Student: What surface of the target does this antibody Fv cover?

Tutor: The target is a VRR-NUC domain-containing protein, and the Fv covers a patch of loops, helices and strands where charged and hydrophobic side chains mix. All structures and binding changes here are computed predictions, unconfirmed by measurement.

Student: The target sequence is: MSWATLETSLNAPPRFFVQPPDGRKDWTEEARQIAFFSALTRFGRGVVAYHPKNEGNHNYARAKRNGVRAGVFDIRVDAERPLSAVIELKGYTKAGRAGALSQAQIDYGNAMLDLGWLTACFFDPYDALDWLRGNGFPIALFARAA

The starting Fv is: VH: QVQLQQSGAELVKPGASVKLSCKASGYTFTFYNIYWVKQRPGQGLEWIGEIDPEDGLTNFNEKFKSKATLTVDKSSSTAYMQLSSLTSEDSAVYYCTRNRLFKYWGQGTLVTVSA VL: DIQMTQSPASLSVSVGETVTITCRASENTAKVIAWYQQKQGKSPQLLVYAAMNLADGVPSRFSGSGSGTQYSLKINSLQSEDFGSYYCQHLNQLHLTFGGGTKLEIK

Folding the sequences together gives this model.
Amino acid sequence: MSWATLETSLNAPPRFFVQPPDGRKDWTEEARQIAFFSALTRFGRGVVAYHPKNEGNHNYARAKRNGVRAGVFDIRVDAERPLSAVIELKGYTKAGRAGALSQAQIDYGNAMLDLGWLTACFFDPYDALDWLRGNGFPIALFARAA
Amino acid sequence: QVQLQQSGAELVKPGASVKLSCKASGYTFTFYNIYWVKQRPGQGLEWIGEIDPEDGLTNFNEKFKSKATLTVDKSSSTAYMQLSSLTSEDSAVYYCTRNRLFKYWGQGTLVTVSA
Amino acid sequence: DIQMTQSPASLSVSVGETVTITCRASENTAKVIAWYQQKQGKSPQLLVYAAMNLADGVPSRFSGSGSGTQYSLKINSLQSEDFGSYYCQHLNQLHLTFGGGTKLEIK
């Protein structure tokens, strides 16, 4: 095993599902998150979902001491055991660039996958809901918003 | 504890209809869809359809859309499947299950279609 | 509709052997794959969900793997209680499809 092979493994690619960009440049990441939580509120049953607060505020060292971690995914969903998931939603910037996973996000997602959490990255919030439903989360069948 | 208790075996003639039941207990009945699965003797599993007990909304495998009718009775926490125009192809064990992770299964109902 | 092609259809093996069962989907499943075991005369039992997660109480000799369109269930060091039939399953928003099944017989 070469040194280069060991160094390459330190920047591991995502081992969880990553949806390709969907080309809908009019949808920001925030708008996609709002759509996801709105639909989950309407169609979810026996699920608890939230956006973990991980935004630092004024002092990096203080934020780190308070348990703020780089790369935490935008969405956490829990249902009847063993159903727990973390989902990163991506959108487009005002300049029209598709969001991408940072290495911190890849490392977080791979770690959560290794801990047995359902883990994925989506652009389309309704595809994320379908993914949860397919994995057994109690989510009613829904029609997609236009 | 979650239980799905199915009705007893049926011996029916070709052309008749039969109505199978699946009584749920141990959880909030309206939170989880009920799914129906067919298994012919010595053969694999086929999904028939699902019903949302809250509003009665159904979703079917196209193969079974004209064969099966799914209903629920919220007051008794019971799901029903009616099979119509029975043929020998309908002789099978029929299971009900709860939600898409099929952790909880009924014990199955044998339907035998015989002249 | 997604088609699920499961292989082999049957397998005769001895206790202690390692078995691999495969399931191929007609399109990408985003790892929404479950595996079930069915013993003679019993209802199916969940083994694996989300392609690689073991259900509670499933022995560690079972493992699931795969991505995209190709998935596998592996049984290391087969035990006598492992005989029966095995099914893969995929779900999308509207449809649920089982593989054709694999009958595992202990030689």
């Amino acid at each position: 095993m070469s040194w280069a092979t060991l160094e390459t493994s330190l920047n591991a690619p995502p081992r969880f599902f990553v949806q390709p960009p969907d080309g809908r440049k009019d949808w920001t990441e925030e708008a996609r998150q709002i759509a996801f939580f709105s639909a989950l509120t309407r169609f979810g049953r026996g699920v608890v979902a939230y956006h973990p607060k991980n935004e630092g505020n004024h002092n990096y060292a203080r934020a780190k001491r308070n348990g703020v971690r780089a790369g935490v995914f935008d969405i956490r969903v829990d249902a009847e055991r063993p159903l727990s998931a973390v989902i990163e939603l991506k959108g487009y910037t005002k300049a029209g660039r598709a969001g991408a996973l940072s290495q911190a996000q890849i490392d977080y997602g791979n770690a959560m996958l290794d801990l047995g959490w359902l883990t994925a990255c989506f652009f389309d919030p309704y595809d994320a809901l379908d993914w949860l439903r397919g994995n057994g989360f109690p989510i009613a069948l829904f029609a997609r918003a236009a | 504890q979650v239980q799905l208790q199915q009705s007893g075996a049926e011996l029916v003639k070709p052309g008749a209809s039969v109505k199978l039941s699946c009584k749920a207990s141990g959880y909030t009945f309206t939170f989880y869809n009920i799914y129906w699965v067919k298994q012919r003797p010595g053969q694999g599993l086929e999904w028939i359809g699902e019903i949302d007990p809250e509003d009665g909304l159904t979703n079917f495998n196209e193969k079974f859309k004209s064969k099966a009718t799914l209903t629920v009775d919220k007051s008794s926490s019971t799901a029903y499947m009616q099979l119509s125009s029975l043929t020998s192809e309908d002789s099978a064990v029929y299971y009900c299950t709860r939600n898409r992770l099929f952790k909880y299964w009924g014990q199955g109902t044998l339907v035998t279609v015989s002249a | 509709d997604i088609q699920m092609t499961q292989s082999p259809a049957s397998l005769s093996v001895s206790v202690g052997e390692t078995v691999t069962i495969t399931c191929r989907a007609s399109e990408n499943t985003a790892k929404v794959i479950a595996w079930y075991q069915q013993k003679q005369g019993k209802s199916p039992q969940l083994l694996v969900y989300a392609a690689m997660n073991l259900a509670d109480g499933v022995p560690s000799r079972f493992s699931g793997s795969g991505s995209g369109t190709q998935y596998s269930l592996k049984i290391n060091s087969l035990q006598s209680e492992d005989f029966g039939s095995y099914y893969c399953q995929h779900l999308n928003q509207l449809h649920l499809t089982f593989g054709g099944g694999t009958k595992l017989e202990i030689k």

Numbering is sequential along each chain; binder residues carry VH or VL, and the rest are the target's. Does VL Met52 to Gln sacrifice binding strength?

Tutor: No, predicted strength improves, and the mutation is kept. Methionine rests against target Leu113, while glutamine only grazes it. A polar group may suit this edge better, but the contacts don't explain the gain.

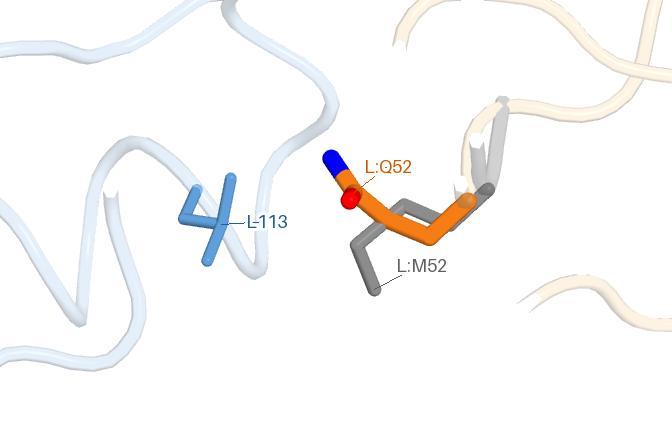
VL Met52 to Gln beside target Leu113, with the old side chain gray, the new one orange and target residues blue. Each close-up shows one of several predicted models, with close polar atoms joined by dashes; the text follows the consensus of the predictions, so the two can differ.

Student: Is the effect of VL Val32 to Asn on affinity positive, negative or null?

Tutor: Strongly negative in the prediction, so valine stays. It fits against Trp131, Gly134 and Asn135. Asparagine hydrogen-bonds to Trp131 and Asn135 instead, and VL Gln93 loses its bond to the Phe142 backbone. The new bonds probably cannot repay the lost packing and the cost of stripping water from an amide.

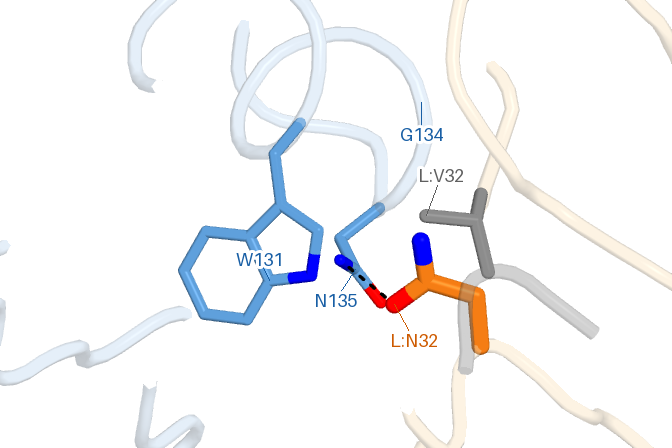
VL Val32 to Asn, with target Trp131, Gly134 and Asn135.

Student: Is VL Ala30 to Val favourable or unfavourable?

Tutor: Unfavourable for modelled binding, so alanine stays. Alanine touches Phe17, and its backbone hydrogen-bonds to Trp131. Valine touches both but loses that bond. Contacts from VL Val32 to Trp131, VL Ala50 to Leu118 and VL Gln93 to Asp130 also go, suggesting that the branched side chain displaces its neighbours.

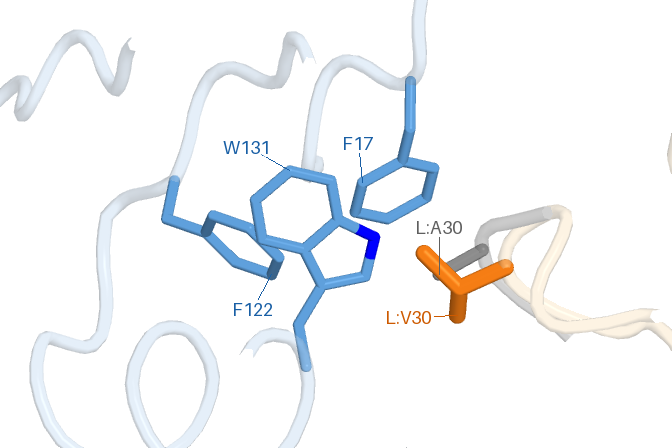
VL Ala30 to Val, with target Phe17, Phe122 and Trp131.

Student: Does VL Asn53 to Phe cost binding strength?

Tutor: No, computed strength improves, making this the best design so far. Asparagine hydrogen-bonds to the Gly116 backbone, whereas the ring spreads across Leu113, Gly116, Trp117 and Leu118. Covering this largely hydrophobic patch seems worth more than the bond.

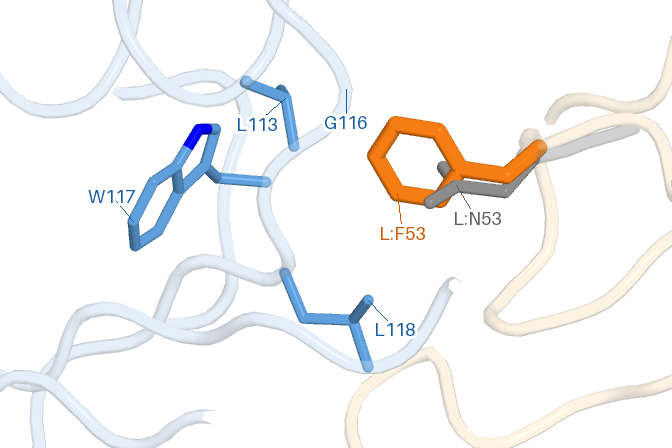
VL Asn53 to Phe, with target Leu113, Gly116, Trp117 and Leu118.

Student: What is the effect of VL Leu94 to Gly on affinity?

Tutor: Negative, as predicted, so leucine remains. Leucine only brushes Leu141, and glycine brushes Leu141 and Arg133. Farther away, VH Arg100 leaves Arg133 and takes over the Glu80 salt bridge from VH Arg98, while VH Leu101 meets Pro82 and Leu83. Glycine may loosen its loop, but the local contacts explain little.

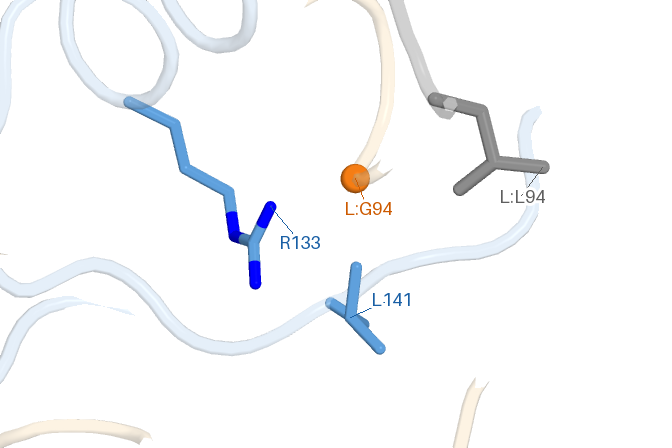
VL Leu94 to Gly, with target Arg133 and Leu141.

Student: Is VL Leu91 to Asn favourable for binding?

Tutor: Favourable in the prediction, and it is carried forward. Both side chains lie against Gly134, but asparagine also hydrogen-bonds to its backbone. Glycine leaves its main chain accessible, which may suit a small polar partner.

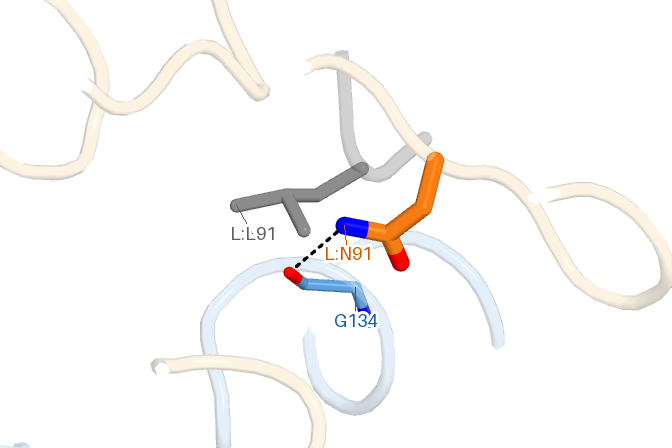
VL Leu91 to Asn, with target Gly134.

Student: Does VH Phe31 to His sacrifice strength?

Tutor: No, predicted strength is preserved, though without a gain phenylalanine stays. It covers Arg45 and Gly46, while histidine covers only Arg45. A ring against the arginine may be enough.

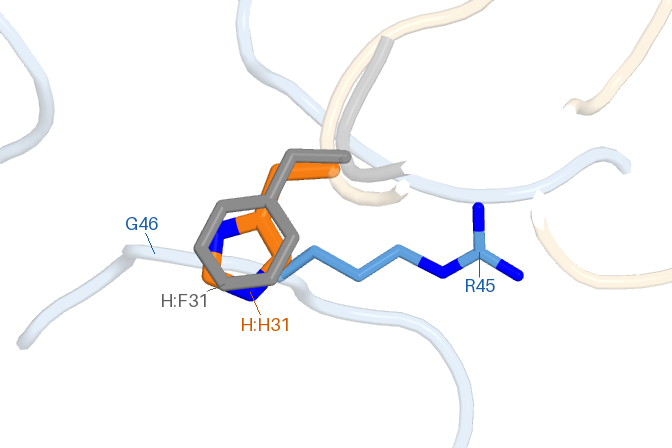
VH Phe31 to His, with target Arg45 and Gly46.

Student: Take VH Asn33 to Ser, VH Arg100 to Gly and VL Gln93 to Gly together. Positive, negative or null?

Tutor: Positive for computed affinity, and all three are kept. VH Arg100 presses against Arg133, a like charge; glycine removes that pairing and makes a backbone-to-backbone hydrogen bond with Gly136. VH Asn33 skims Arg45 and Arg133, and serine skims only Arg133. VL Gly93 retains the backbone bond to Arg133 but gives up Asp130, Leu141 and Phe142.

Elsewhere, VH Glu50 reaches Leu141 and VH Leu101 settles on Pro82 and Leu83, while VH Asn99 and VL Asn91 lose their bonds to the target backbone. Relief of repulsion is plausible, but no single mutation can take the credit.

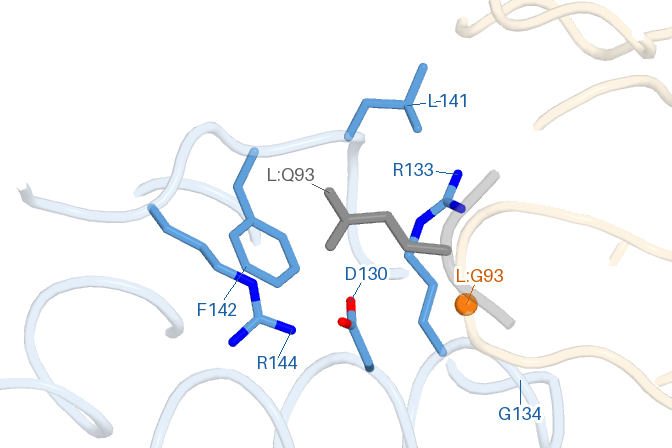
VL Gln93 to Gly, with target Asp130, Arg133, Gly134, Leu141, Phe142 and Arg144.

Student: Is the mutant combining VH Glu54 to Arg, VH Leu57 to Ile and VL Asn91 to Leu favourable or unfavourable?

Tutor: Neither; predicted binding looks unchanged, and none is kept. VH Glu54 hardly reaches Arg45, whereas arginine lies against it, like charges together. A new salt bridge from VH Asp55 to Arg45 may compensate. VH position 57 still grazes Leu141, and VL position 91 still meets Gly134. With its hydrogen bond already gone, VL Asn91 may now offer little over leucine.

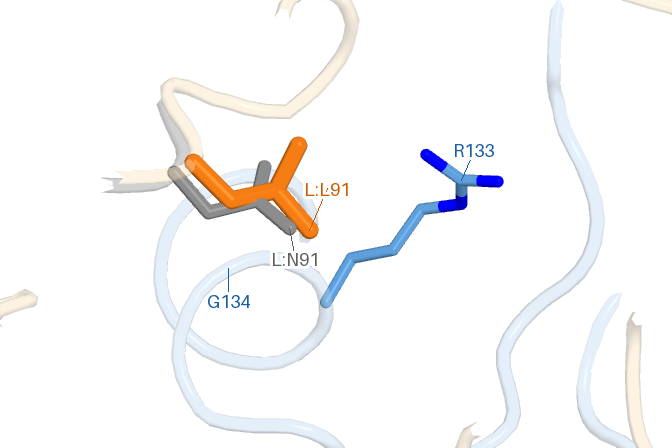
VL Asn91 to Leu, with target Arg133 and Gly134.

Student: Does VL Lys31 to Asn weaken binding?

Tutor: No, modelled strength holds, and lysine stays. Its hydrogen bond to the Arg15 backbone gives way to faint contacts with Phe16, Phe17 and Asn135, so that bond appears dispensable.

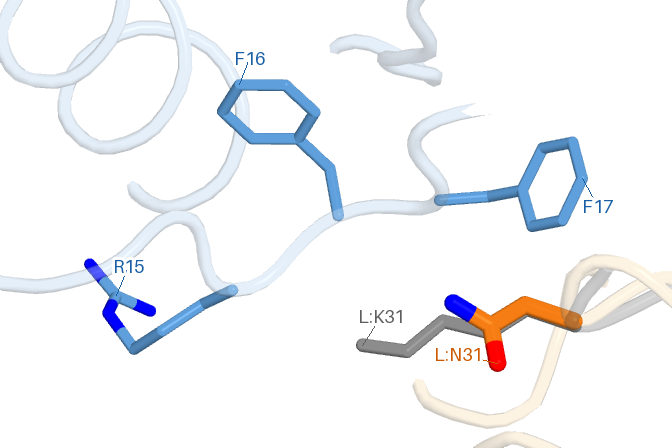
VL Lys31 to Asn, with target Arg15, Phe16 and Phe17.

Student: What effect does VL Gly93 to Thr have on affinity?

Tutor: Null, by prediction, so glycine remains. Its backbone bond to Arg133 is replaced by threonine's bond to the Asp130 backbone and contact with Asp130 and Arg133. VH Tyr35 also gains a hydrogen bond to Arg133. The exchanges seem to balance.

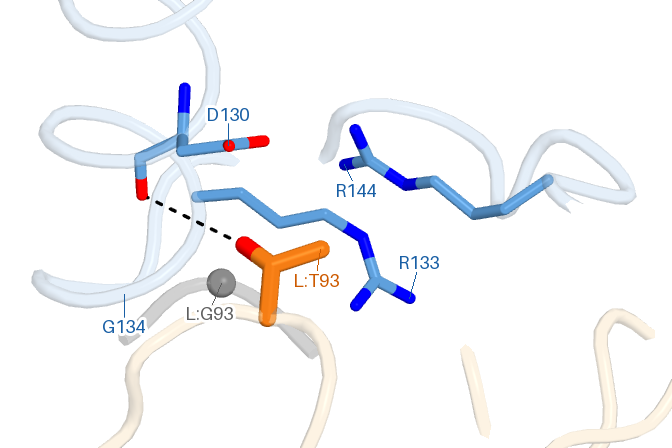
VL Gly93 to Thr, with target Asp130, Arg133, Gly134 and Arg144.

Student: Is VH Asn59 to Leu favourable or unfavourable?

Tutor: Neither; the computed effect is neutral, and asparagine stays. Both sit against Leu141, and making that contact more hydrophobic brings no evident benefit.

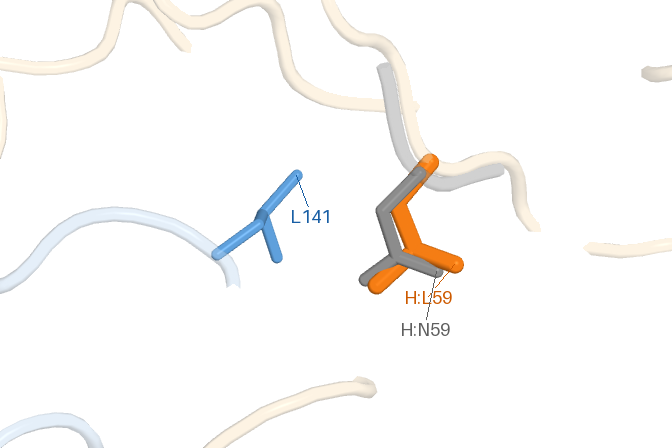
VH Asn59 to Leu, with target Leu141.

Student: Does VL Val32 to Thr sacrifice strength?

Tutor: No, strength is expected to hold, though valine is retained. Threonine loses Trp131 but stays against Gly134 and Asn135, hydrogen-bonding to the latter. It shares valine's branched shape, which asparagine lacks, so shape may matter more here than polarity.

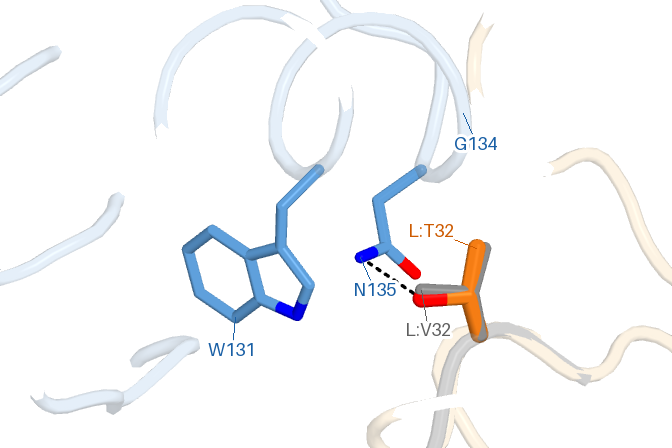
VL Val32 to Thr, with target Trp131, Gly134 and Asn135.

Student: And VH Leu101 to Gly, VL Lys31 to Gly and VL Asn91 to Gln together: positive, negative or null?

Tutor: Negative for predicted affinity, so the best design so far stands. VH Gly101 trades contact with Pro82 and Leu83 for a main-chain bond with Gly136. VL Gly31 loses the Arg15 bond and only skims Asn135, while VL Gln91 still meets Gly134. VH Phe102 gains contact with Gly136, and VL Tyr49 with Leu83. This mutant alone cannot assign the blame.

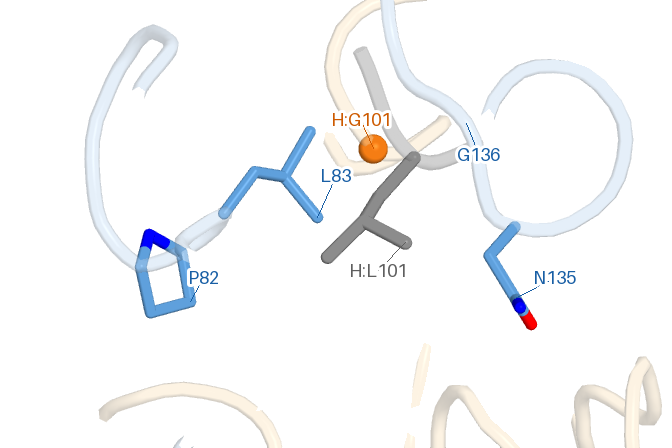
VH Leu101 to Gly in the triple mutant, with target Pro82, Leu83, Asn135 and Gly136.

Student: Does VH Phe31 to Tyr favour or disfavour binding?

Tutor: Neither, as modelled, and phenylalanine stays. Both rings cover Arg45 and Gly46, and the hydroxyl apparently adds nothing.

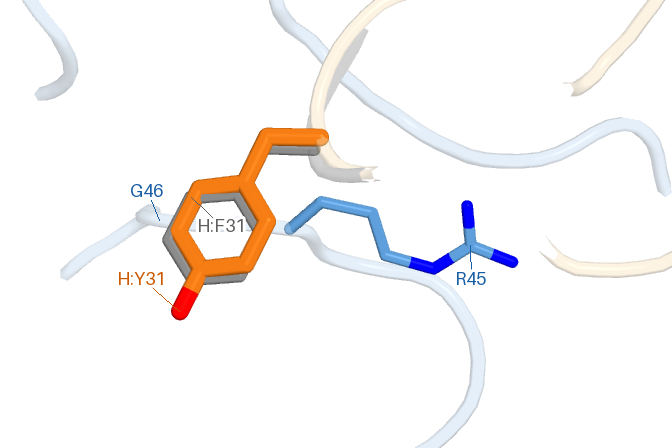
VH Phe31 to Tyr, with target Arg45 and Gly46.

Student: Does VH Leu101 to Gly alone sacrifice strength?

Tutor: No, predicted strength is preserved, and leucine is retained. Glycine again swaps Pro82 and Leu83 for the Gly136 backbone bond. VH Glu50 loses Leu141, but VH Asp55 pairs with Arg45, VH Asn99 meets Pro138 and VH Phe102 meets Gly136. The triple mutant's loss therefore probably involves its VL mutations, alone or in combination with this one.

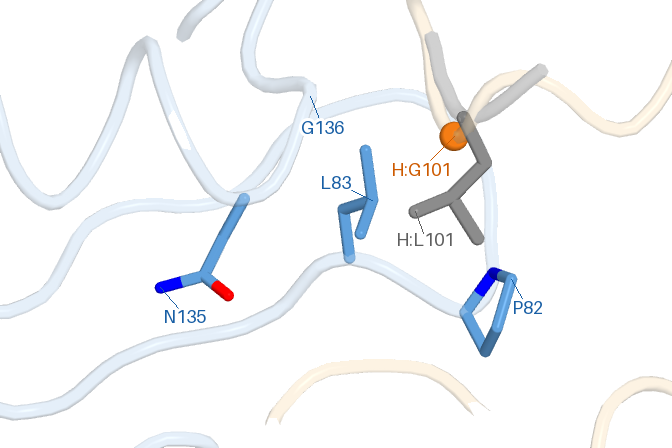
VH Leu101 to Gly alone, with target Pro82, Leu83, Asn135 and Gly136.

Student: Which design is best overall?

Tutor: The one with VH Asn33 to Ser, VH Arg100 to Gly, VL Met52 to Gln, VL Asn53 to Phe, VL Leu91 to Asn and VL Gln93 to Gly. It is predicted to bind far better than the start, with a confidently modelled interface.

Its sequence is: VH: QVQLQQSGAELVKPGASVKLSCKASGYTFTFYSIYWVKQRPGQGLEWIGEIDPEDGLTNFNEKFKSKATLTVDKSSSTAYMQLSSLTSEDSAVYYCTRNGLFKYWGQGTLVTVSA VL: DIQMTQSPASLSVSVGETVTITCRASENTAKVIAWYQQKQGKSPQLLVYAAQFLADGVPSRFSGSGSGTQYSLKINSLQSEDFGSYYCQHNNGLHLTFGGGTKLEIK

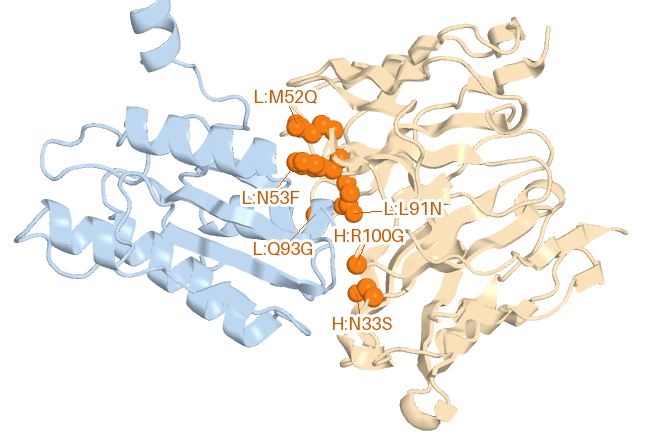
The whole final complex, with the target pale blue, the binder pale orange and side chains that differ from the start as orange spheres.

Student: So what does this target want from a binder?

Tutor: The predictions favour an aromatic ring at VL 53 over Leu113, Gly116 and Leu118, with glutamine beside it at VL 52. Around Trp131 and Asn135 they favour a close fit: small alanine at VL 30, and valine or similarly shaped threonine at VL 32. Asparagine at VL 91 seems to help when it can bond to Gly134.

Opposite charges frame the modelled interface: VH Glu50 with Arg133, VH Asp52 with Arg45, VH Arg98 with Glu80 and VL Asp56 with Arg81, though no mutant changes those binder residues. Phenylalanine, tyrosine or histidine serves at VH 31 against Arg45. Small residues at VH 33, VH 100 and VL 93 are favoured as a set that removes an arginine facing Arg133.

The predictions disfavour asparagine at VL 32 most, and also valine at VL 30 and glycine at VL 94. An added hydrogen bond seems a poor trade here when it costs a snug fit.